# A helical minibinder against a Geodermatophilaceae glyoxalase-family protein

The starting design is a 93-residue helical minibinder that sets its first two helices against a Glyoxalase/Bleomycin resistance protein/Dioxygenase superfamily protein from Geodermatophilaceae. All structures and binding effects described here are computed, and none is measured.

Target sequence: MRAGDLYHVGIVTDDLDGVRDEMSELLGYEWTQEVTARTAVCLLGVDTALDLRLVYSRTTPRVELVASLPGNPVWTPAGGSGVHHLGYWSDDLAADRAELEERGFVAEALGQEPGGPAMWGYFAREGAPRIELVSRAMQEYMEQSWRA

Starting binder: STEEEEENARDDIMSKRNAGILKKVAKLFRKADNSKDAAMYYDMSKANVKKLKKVVENTKDKESKARFARILARASKLLEALRKELEEFKRRE

Predicted complex (target, then binder):
Amino acid sequence: MRAGDLYHVGIVTDDLDGVRDEMSELLGYEWTQEVTARTAVCLLGVDTALDLRLVYSRTTPRVELVASLPGNPVWTPAGGSGVHHLGYWSDDLAADRAELEERGFVAEALGQEPGGPAMWGYFAREGAPRIELVSRAMQEYMEQSWRA
Amino acid sequence: STEEEEENARDDIMSKRNAGILKKVAKLFRKADNSKDAAMYYDMSKANVKKLKKVVENTKDKESKARFARILARASKLLEALRKELEEFKRRE
Repeated sequence: MRAGDLYHVGIVTDDLDGVRDEMSELLGYEWTQEVTARTAVCLLGVDTALDLRLVYSRTTPRVELVASLPGNPVWTPAGGSGVHHLGYWSDDLAADRAELEERGFVAEALGQEPGGPAMWGYFAREGAPRIELVSRAMQEYMEQSWRA
Repeated sequence: STEEEEENARDDIMSKRNAGILKKVAKLFRKADNSKDAAMYYDMSKANVKKLKKVVENTKDKESKARFARILARASKLLEALRKELEEFKRRE
């Protein structure tokens, strides 16, 4: 992963509609179609499925808004600045994960079917920004979905 | 050897990942504001200890297996402490 692979800033919010409207009004953001999908996640080592509700800006630098999940330790609004994570494309997610883990990051959530490869993940370490890695294998599909 | 070395390296990575997750989940448990959230984190801790037990069971190298067993012993002790803390939390609510 490299600085040039940063493609979005993520915000988790209790009021997705309100934040979207305010960013549109105040900053001129335009948005993709909202997605709600039941998504396979390994959450803190436990295989589960979460109903994720999210939207991306069509406007760049790209912003992702994600609805918070009650009682969830990862999908909860960030304090301070309100930025939840920095999202990077990864050409080799397994290798980039290993690098983050060597530096003390923990994989809090992995987008994967049980026993399958991780296609994305959230990585956290106390005192560091939360990093999301997204496999570049998803890039063409996601970019096409943002144009629709 | 090379096959044994690769297997030991994979098991070492798995052991460290489980330990890192357990540390984070235990911290979340102790910050929990209610017994429902605490119980969720205890269940996550239990699931991760189970994964570590499987790593120990599947490790063939005697020296590595002994090292991972010591990690498991510490994780099991933590899990038992969290179980007792959860019961106390429920009693107070």

Along binder helix 1, I21, K24 and V25 gather around the target's L44, and L28 meets its P73. The binder's R17, K24 and K27 form salt bridges with target E101, E108 and E126, respectively. From helix 2, Y41 rests on P73, M44 covers target L43, L44 and V46, and N48 and K51 hydrogen-bond to the backbone of L44 and G45.

Each mutant is made from, and compared with, the best design so far, which I call the template. Edits always refer to binder residues.

## Helix 1, facing target L44, V106 and E101

The first mutant is G20A, at a glycine that only grazes target V106. The edit is predicted to improve binding, and this mutant becomes the template. Alanine's contact with V106 is just as light, although the binder's I21 and K24 now also touch that valine. The likely benefit is a steadier helix, since alanine favors helical structure much more than glycine does.

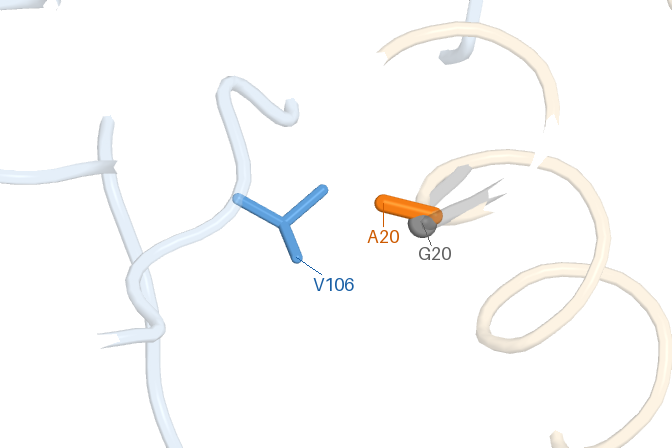
G20A beside target V106, with the old side chain in gray, the new one in orange and target residues in blue. The close-ups each come from a single predicted structure, whose polar contacts are dashed; the text follows the consensus of the predictions, so the two can differ.

Next come I21T, L22I and K24R together. I21 lies against target L44 and V106, L22 has no lasting contact, and K24 touches L44 and V106 while pairing with E108. Computed binding is about the same, so the template stands. T21 keeps only L44, and I22 stays off the target. R24 holds V106 and the salt bridge but leaves L44 and comes near the target's positive R130. The interface seems to tolerate this thinner packing.

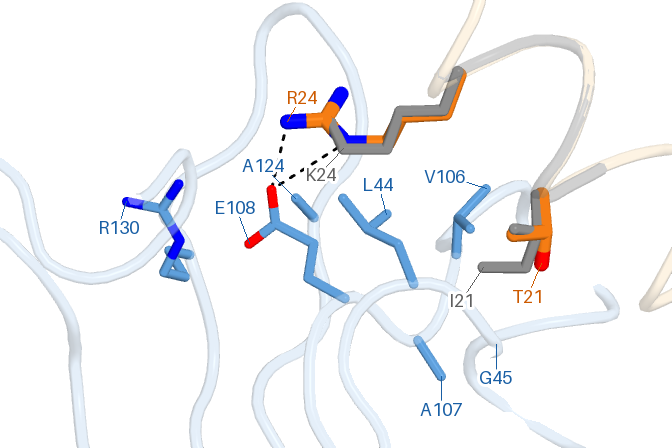
K24R and I21T, with target L44, V106, E108 and R130 among the residues drawn.

R17K changes the arginine that bridges to target E101 and lies against R97, despite their like charges. Computed binding goes down sharply. Lysine still bridges to E101 and still sits near the charge of R97, but no longer nestles against that side chain. Positive charge alone is apparently insufficient. Arginine's flat guanidinium group can stack on another arginine while hydrogen-bonding to a carboxylate, which may be its advantage here.

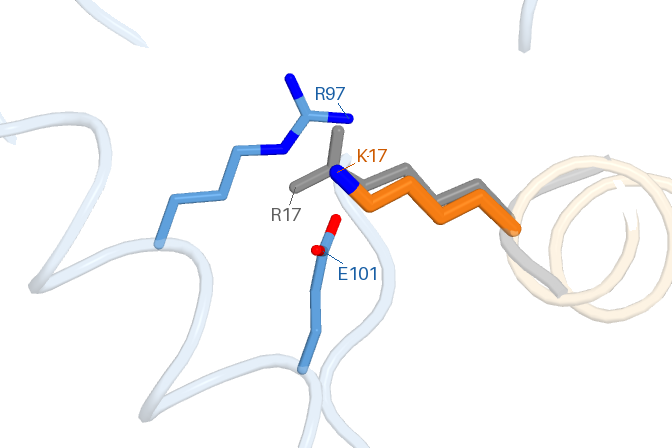
R17K with target R97 and E101.

R17I puts a branched hydrocarbon at the same site beside target R97 and E101. This is predicted to impair binding severely. Isoleucine touches E101, but the salt bridge and the contact with R97 are gone. Relief from the like charge evidently does not repay those losses.

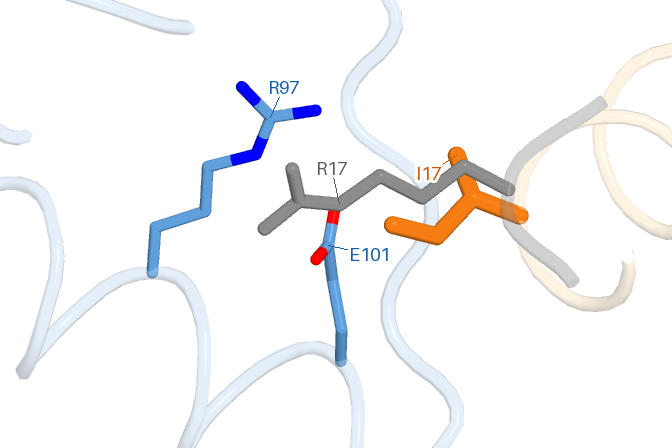
R17I with target R97 and E101.

K24R now appears alone, replacing the lysine that touches target L44 and V106 and pairs with E108. Computed binding holds level, and the template keeps lysine. Arginine preserves the salt bridge, gives up both hydrophobic contacts and approaches target R130. Either basic residue seems adequate here, perhaps because both reach E108.

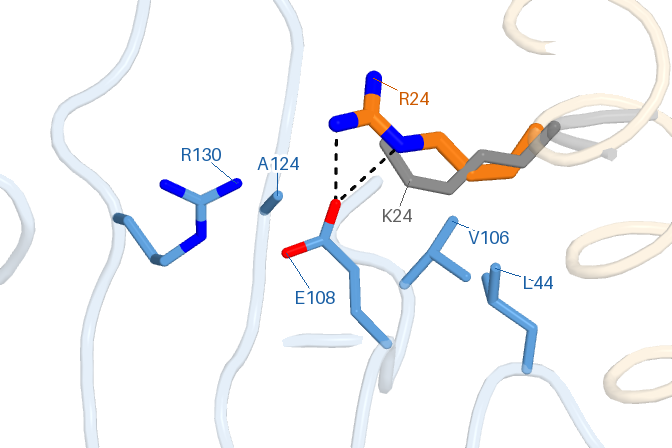
K24R among target L44, V106, E108, A124 and R130.

## Across both helices, from target E101 to P73

The next mutant combines R17I, D37E and M44Q. R17 is the partner of target R97 and E101, D37 makes no persistent contact, and M44 covers L43, L44 and V46. Computed binding falls steeply. The mutant cannot be placed reliably on the target, so there are no new contacts to read. R17I is damaging enough alone to be a plausible cause; a polar glutamine on the hydrophobic patch may add to it.

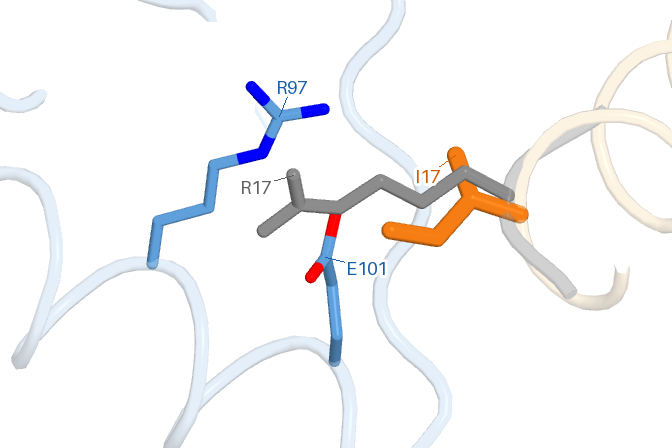
R17I near target R97 and E101, with the mutant laid onto the template's pose.

K27R, L28Y and I71S follow as a set. K27 pairs with target E126, L28 rests on P73, and I71, in helix 3, has no regular contact with the target. Computed binding goes up, and all three edits enter the template alongside A20. R27 maintains the salt bridge, and S71 remains clear of the target. Y28 keeps P73, extends to L44 and E108, and hydrogen-bonds to E108, while the binder's K24 loses touch with L44. Tyrosine offers an attractive explanation, with a ring for the nonpolar surface and a hydroxyl for the acid, but no mutant separates it from its companions.

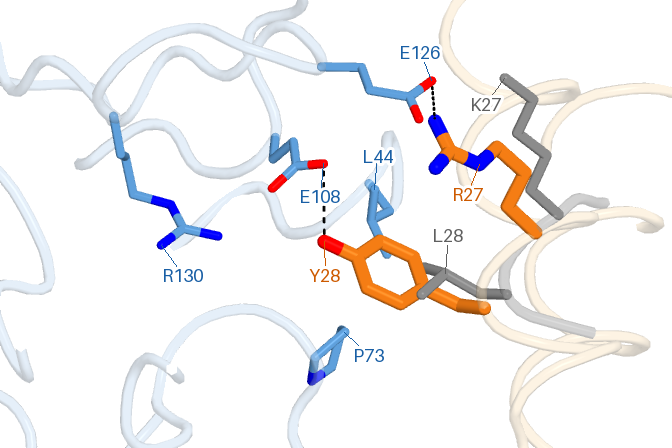
L28Y and K27R with target L44, P73, E108, E126 and R130.

Another mutant brings together R17Q, V25T and A47R. In the template, R17 engages target R97 and E101, V25 sits against L44, and A47 brushes V46. The combination is predicted to impair binding and is set aside. Q17 touches and hydrogen-bonds to E101, but lacks the salt bridge and the R97 contact. T25 only skims L44, whereas R47 settles against V46. The losses at 17 and 25 probably outweigh that added contact, though their shares are unknown.

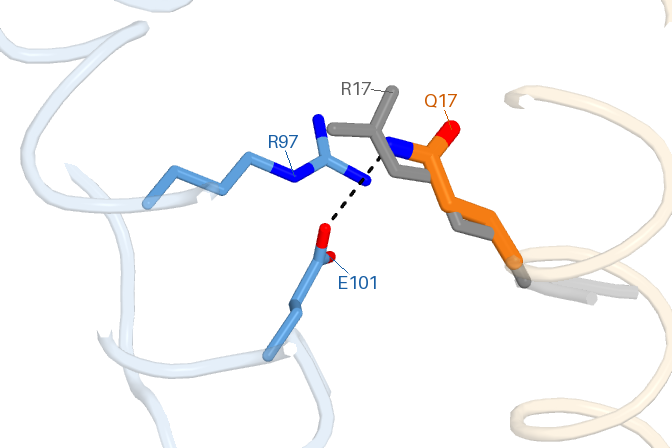
R17Q with target R97 and E101.

## Helix 3, outside the contact surface

A81E changes an alanine that has no sustained contact with the target. Computed binding is essentially unchanged, and the edit is not kept. Glutamate makes no contact either, so its charge presumably has little bearing on the interface.

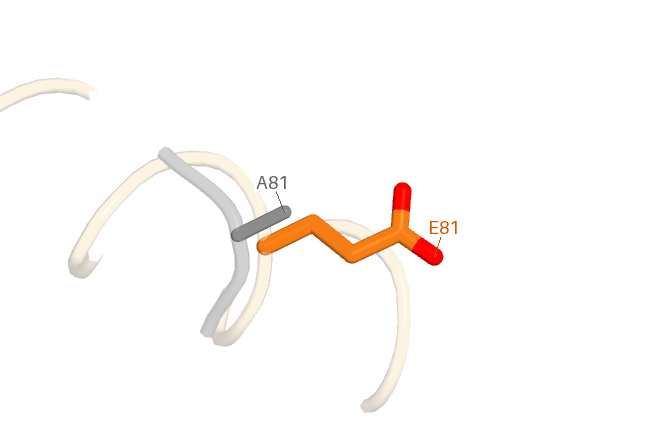
A81E, with no target residue close enough to be drawn.

## Around the target's L43–V46 segment and its flanks

I21T is made on its own, at the isoleucine spanning target L44 and V106. It leaves computed binding about where it was, and the template stays. Threonine again holds L44 and lets go of V106, and the binder's Y28 no longer lies snugly against E108. A smaller branched side chain appears sufficient at 21.

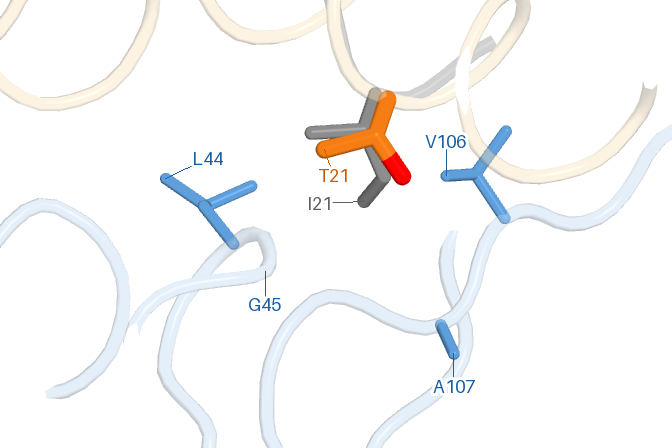
I21T with target L44, G45, V106 and A107.

M44I alters the methionine lying across target L43, L44 and V46. There is no appreciable change in computed binding, so methionine stays. Isoleucine retains L44 and V46 without reaching L43, which suggests that the L43 contact is dispensable.

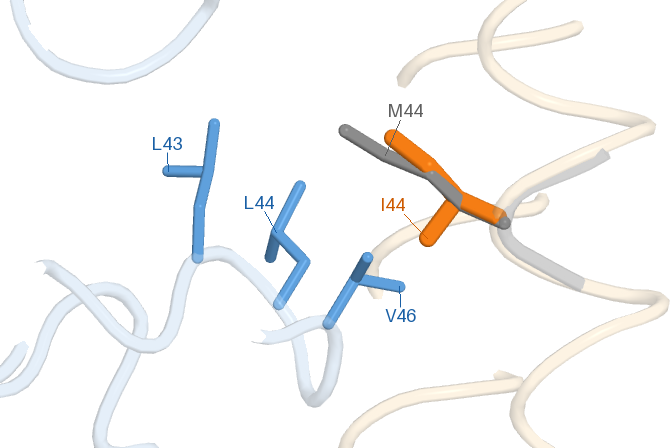
M44I with target L43, L44 and V46.

R17Y, D37Q and M44W are then combined. R17 holds target R97 and E101, D37 in this template just grazes G71, and M44 spans L43, L44 and V46. The set is predicted to impair binding greatly. Y17 leaves both of arginine's partners to lie against target A107 and hydrogen-bond to its backbone. Q37 still grazes G71, W44 adds P73 to methionine's contacts, and the binder's Y28 loses its close fit against E108. Losing R17 is the likeliest cause, given the single edits there, and tryptophan's own effect cannot be judged.

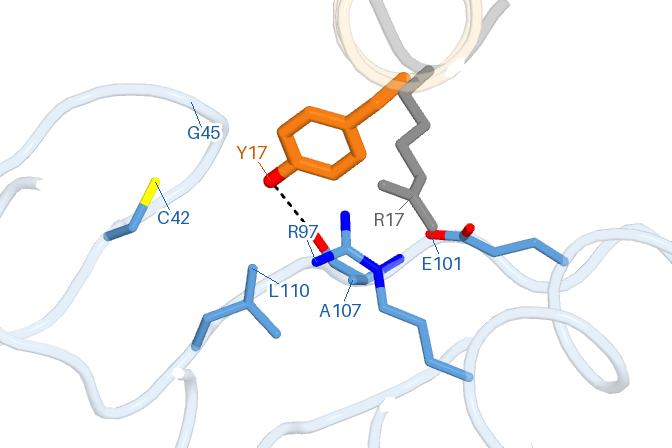
R17Y with target R97, E101 and A107 among the residues drawn.

M44L puts leucine in place of the methionine covering target L43, L44 and V46. Computed binding goes down. Leucine keeps L44 and V46 and misses L43, exactly as the tolerated isoleucine does, so the contacts do not explain the difference. The position of the side-chain branch may matter.

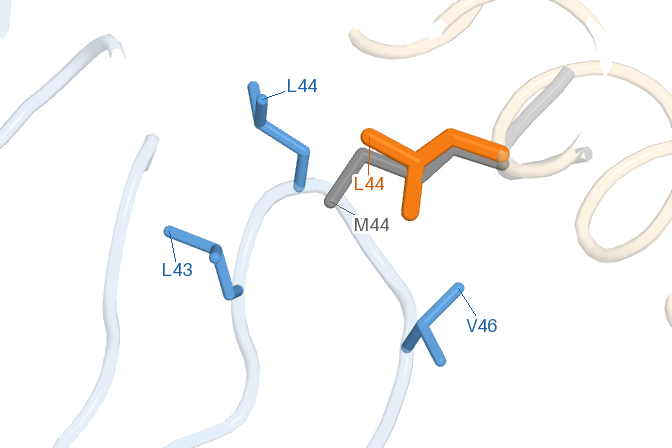
M44L with target L43, L44 and V46.

The next mutant carries R17K, A20D and V25A, all on helix 1. R17 meets target R97 and E101, A20 lightly touches V106, and V25 leans on L44. Computed binding drops a long way, and no dependable docked arrangement emerges. R17K alone already carries a large penalty. Aspartate may also unsettle the helix beside nonpolar V106, and alanine would offer L44 less surface, but neither edit is isolated.

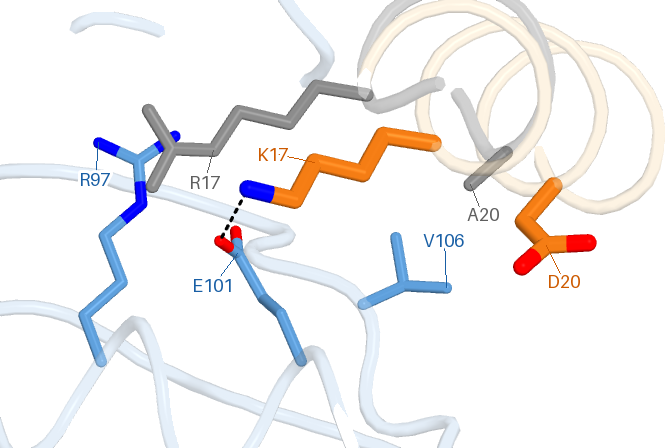
R17K and A20D near target R97, E101 and V106.

K51H replaces the helix 2 lysine that hydrogen-bonds to the backbone of target G45. This single edit is predicted to impair binding drastically, and the mutant's position on the target becomes uncertain. Histidine is shorter, stiffer and mostly neutral, so it probably cannot reach the backbone carbonyl as lysine's flexible, charged tip does.

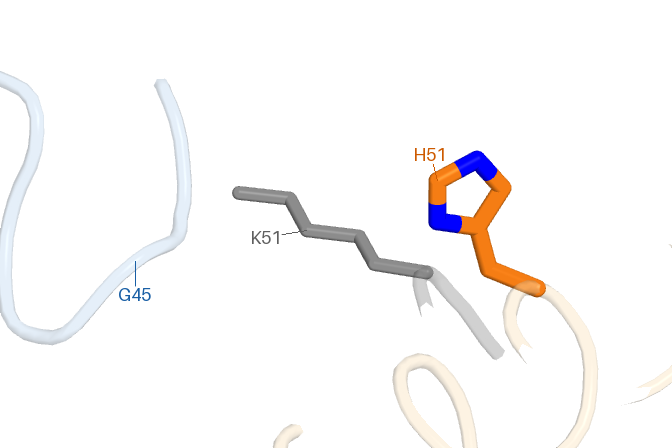
K51H near target G45, with the mutant laid onto the template's pose.

## The whole interface

The best design is the template carrying G20A, K27R, L28Y and I71S. Its predicted binding is far better than that of the starting design, and its interface is modelled with confidence.

Final binder: STEEEEENARDDIMSKRNAAILKKVARYFRKADNSKDAAMYYDMSKANVKKLKKVVENTKDKESKARFARSLARASKLLEALRKELEEFKRRE

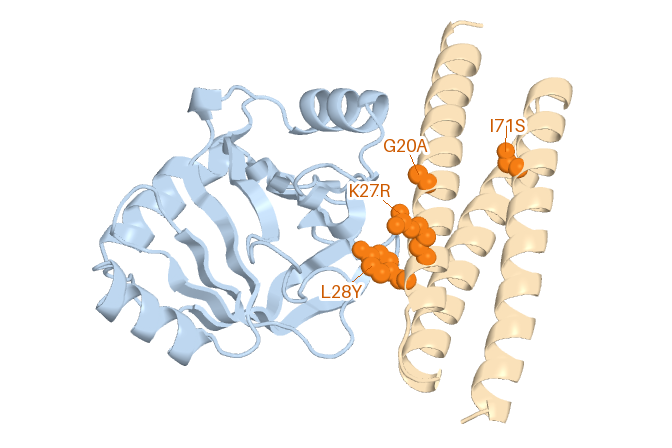
The final complex, with the target in pale blue, the binder in pale orange and the side chains that differ from the start as orange spheres.

The predictions favor a binder that covers the nonpolar surface around target L44 and secures it with long polar side chains. The clearest preferences are arginine at binder position 17, against target R97 and E101, and lysine at 51, reaching the G45 backbone. Every mutant that changes either has lower computed binding, even with lysine at 17.

On helix 1, the predictions favor alanine over glycine at 20 and accept isoleucine or threonine at 21. Lysine or arginine at 24 serves target E108. Arginine at 27, facing E126, and tyrosine at 28, spanning L44, P73 and E108, are favored as a set with S71. On helix 2, position 44 takes methionine or isoleucine against target L44 and V46, while leucine is disfavored. V25, Y41 and N48 complete the modelled interface, although none is tested alone. The edits most to avoid are those that trade away the reach and hydrogen-bonding ends of R17 and K51, however conservative they look.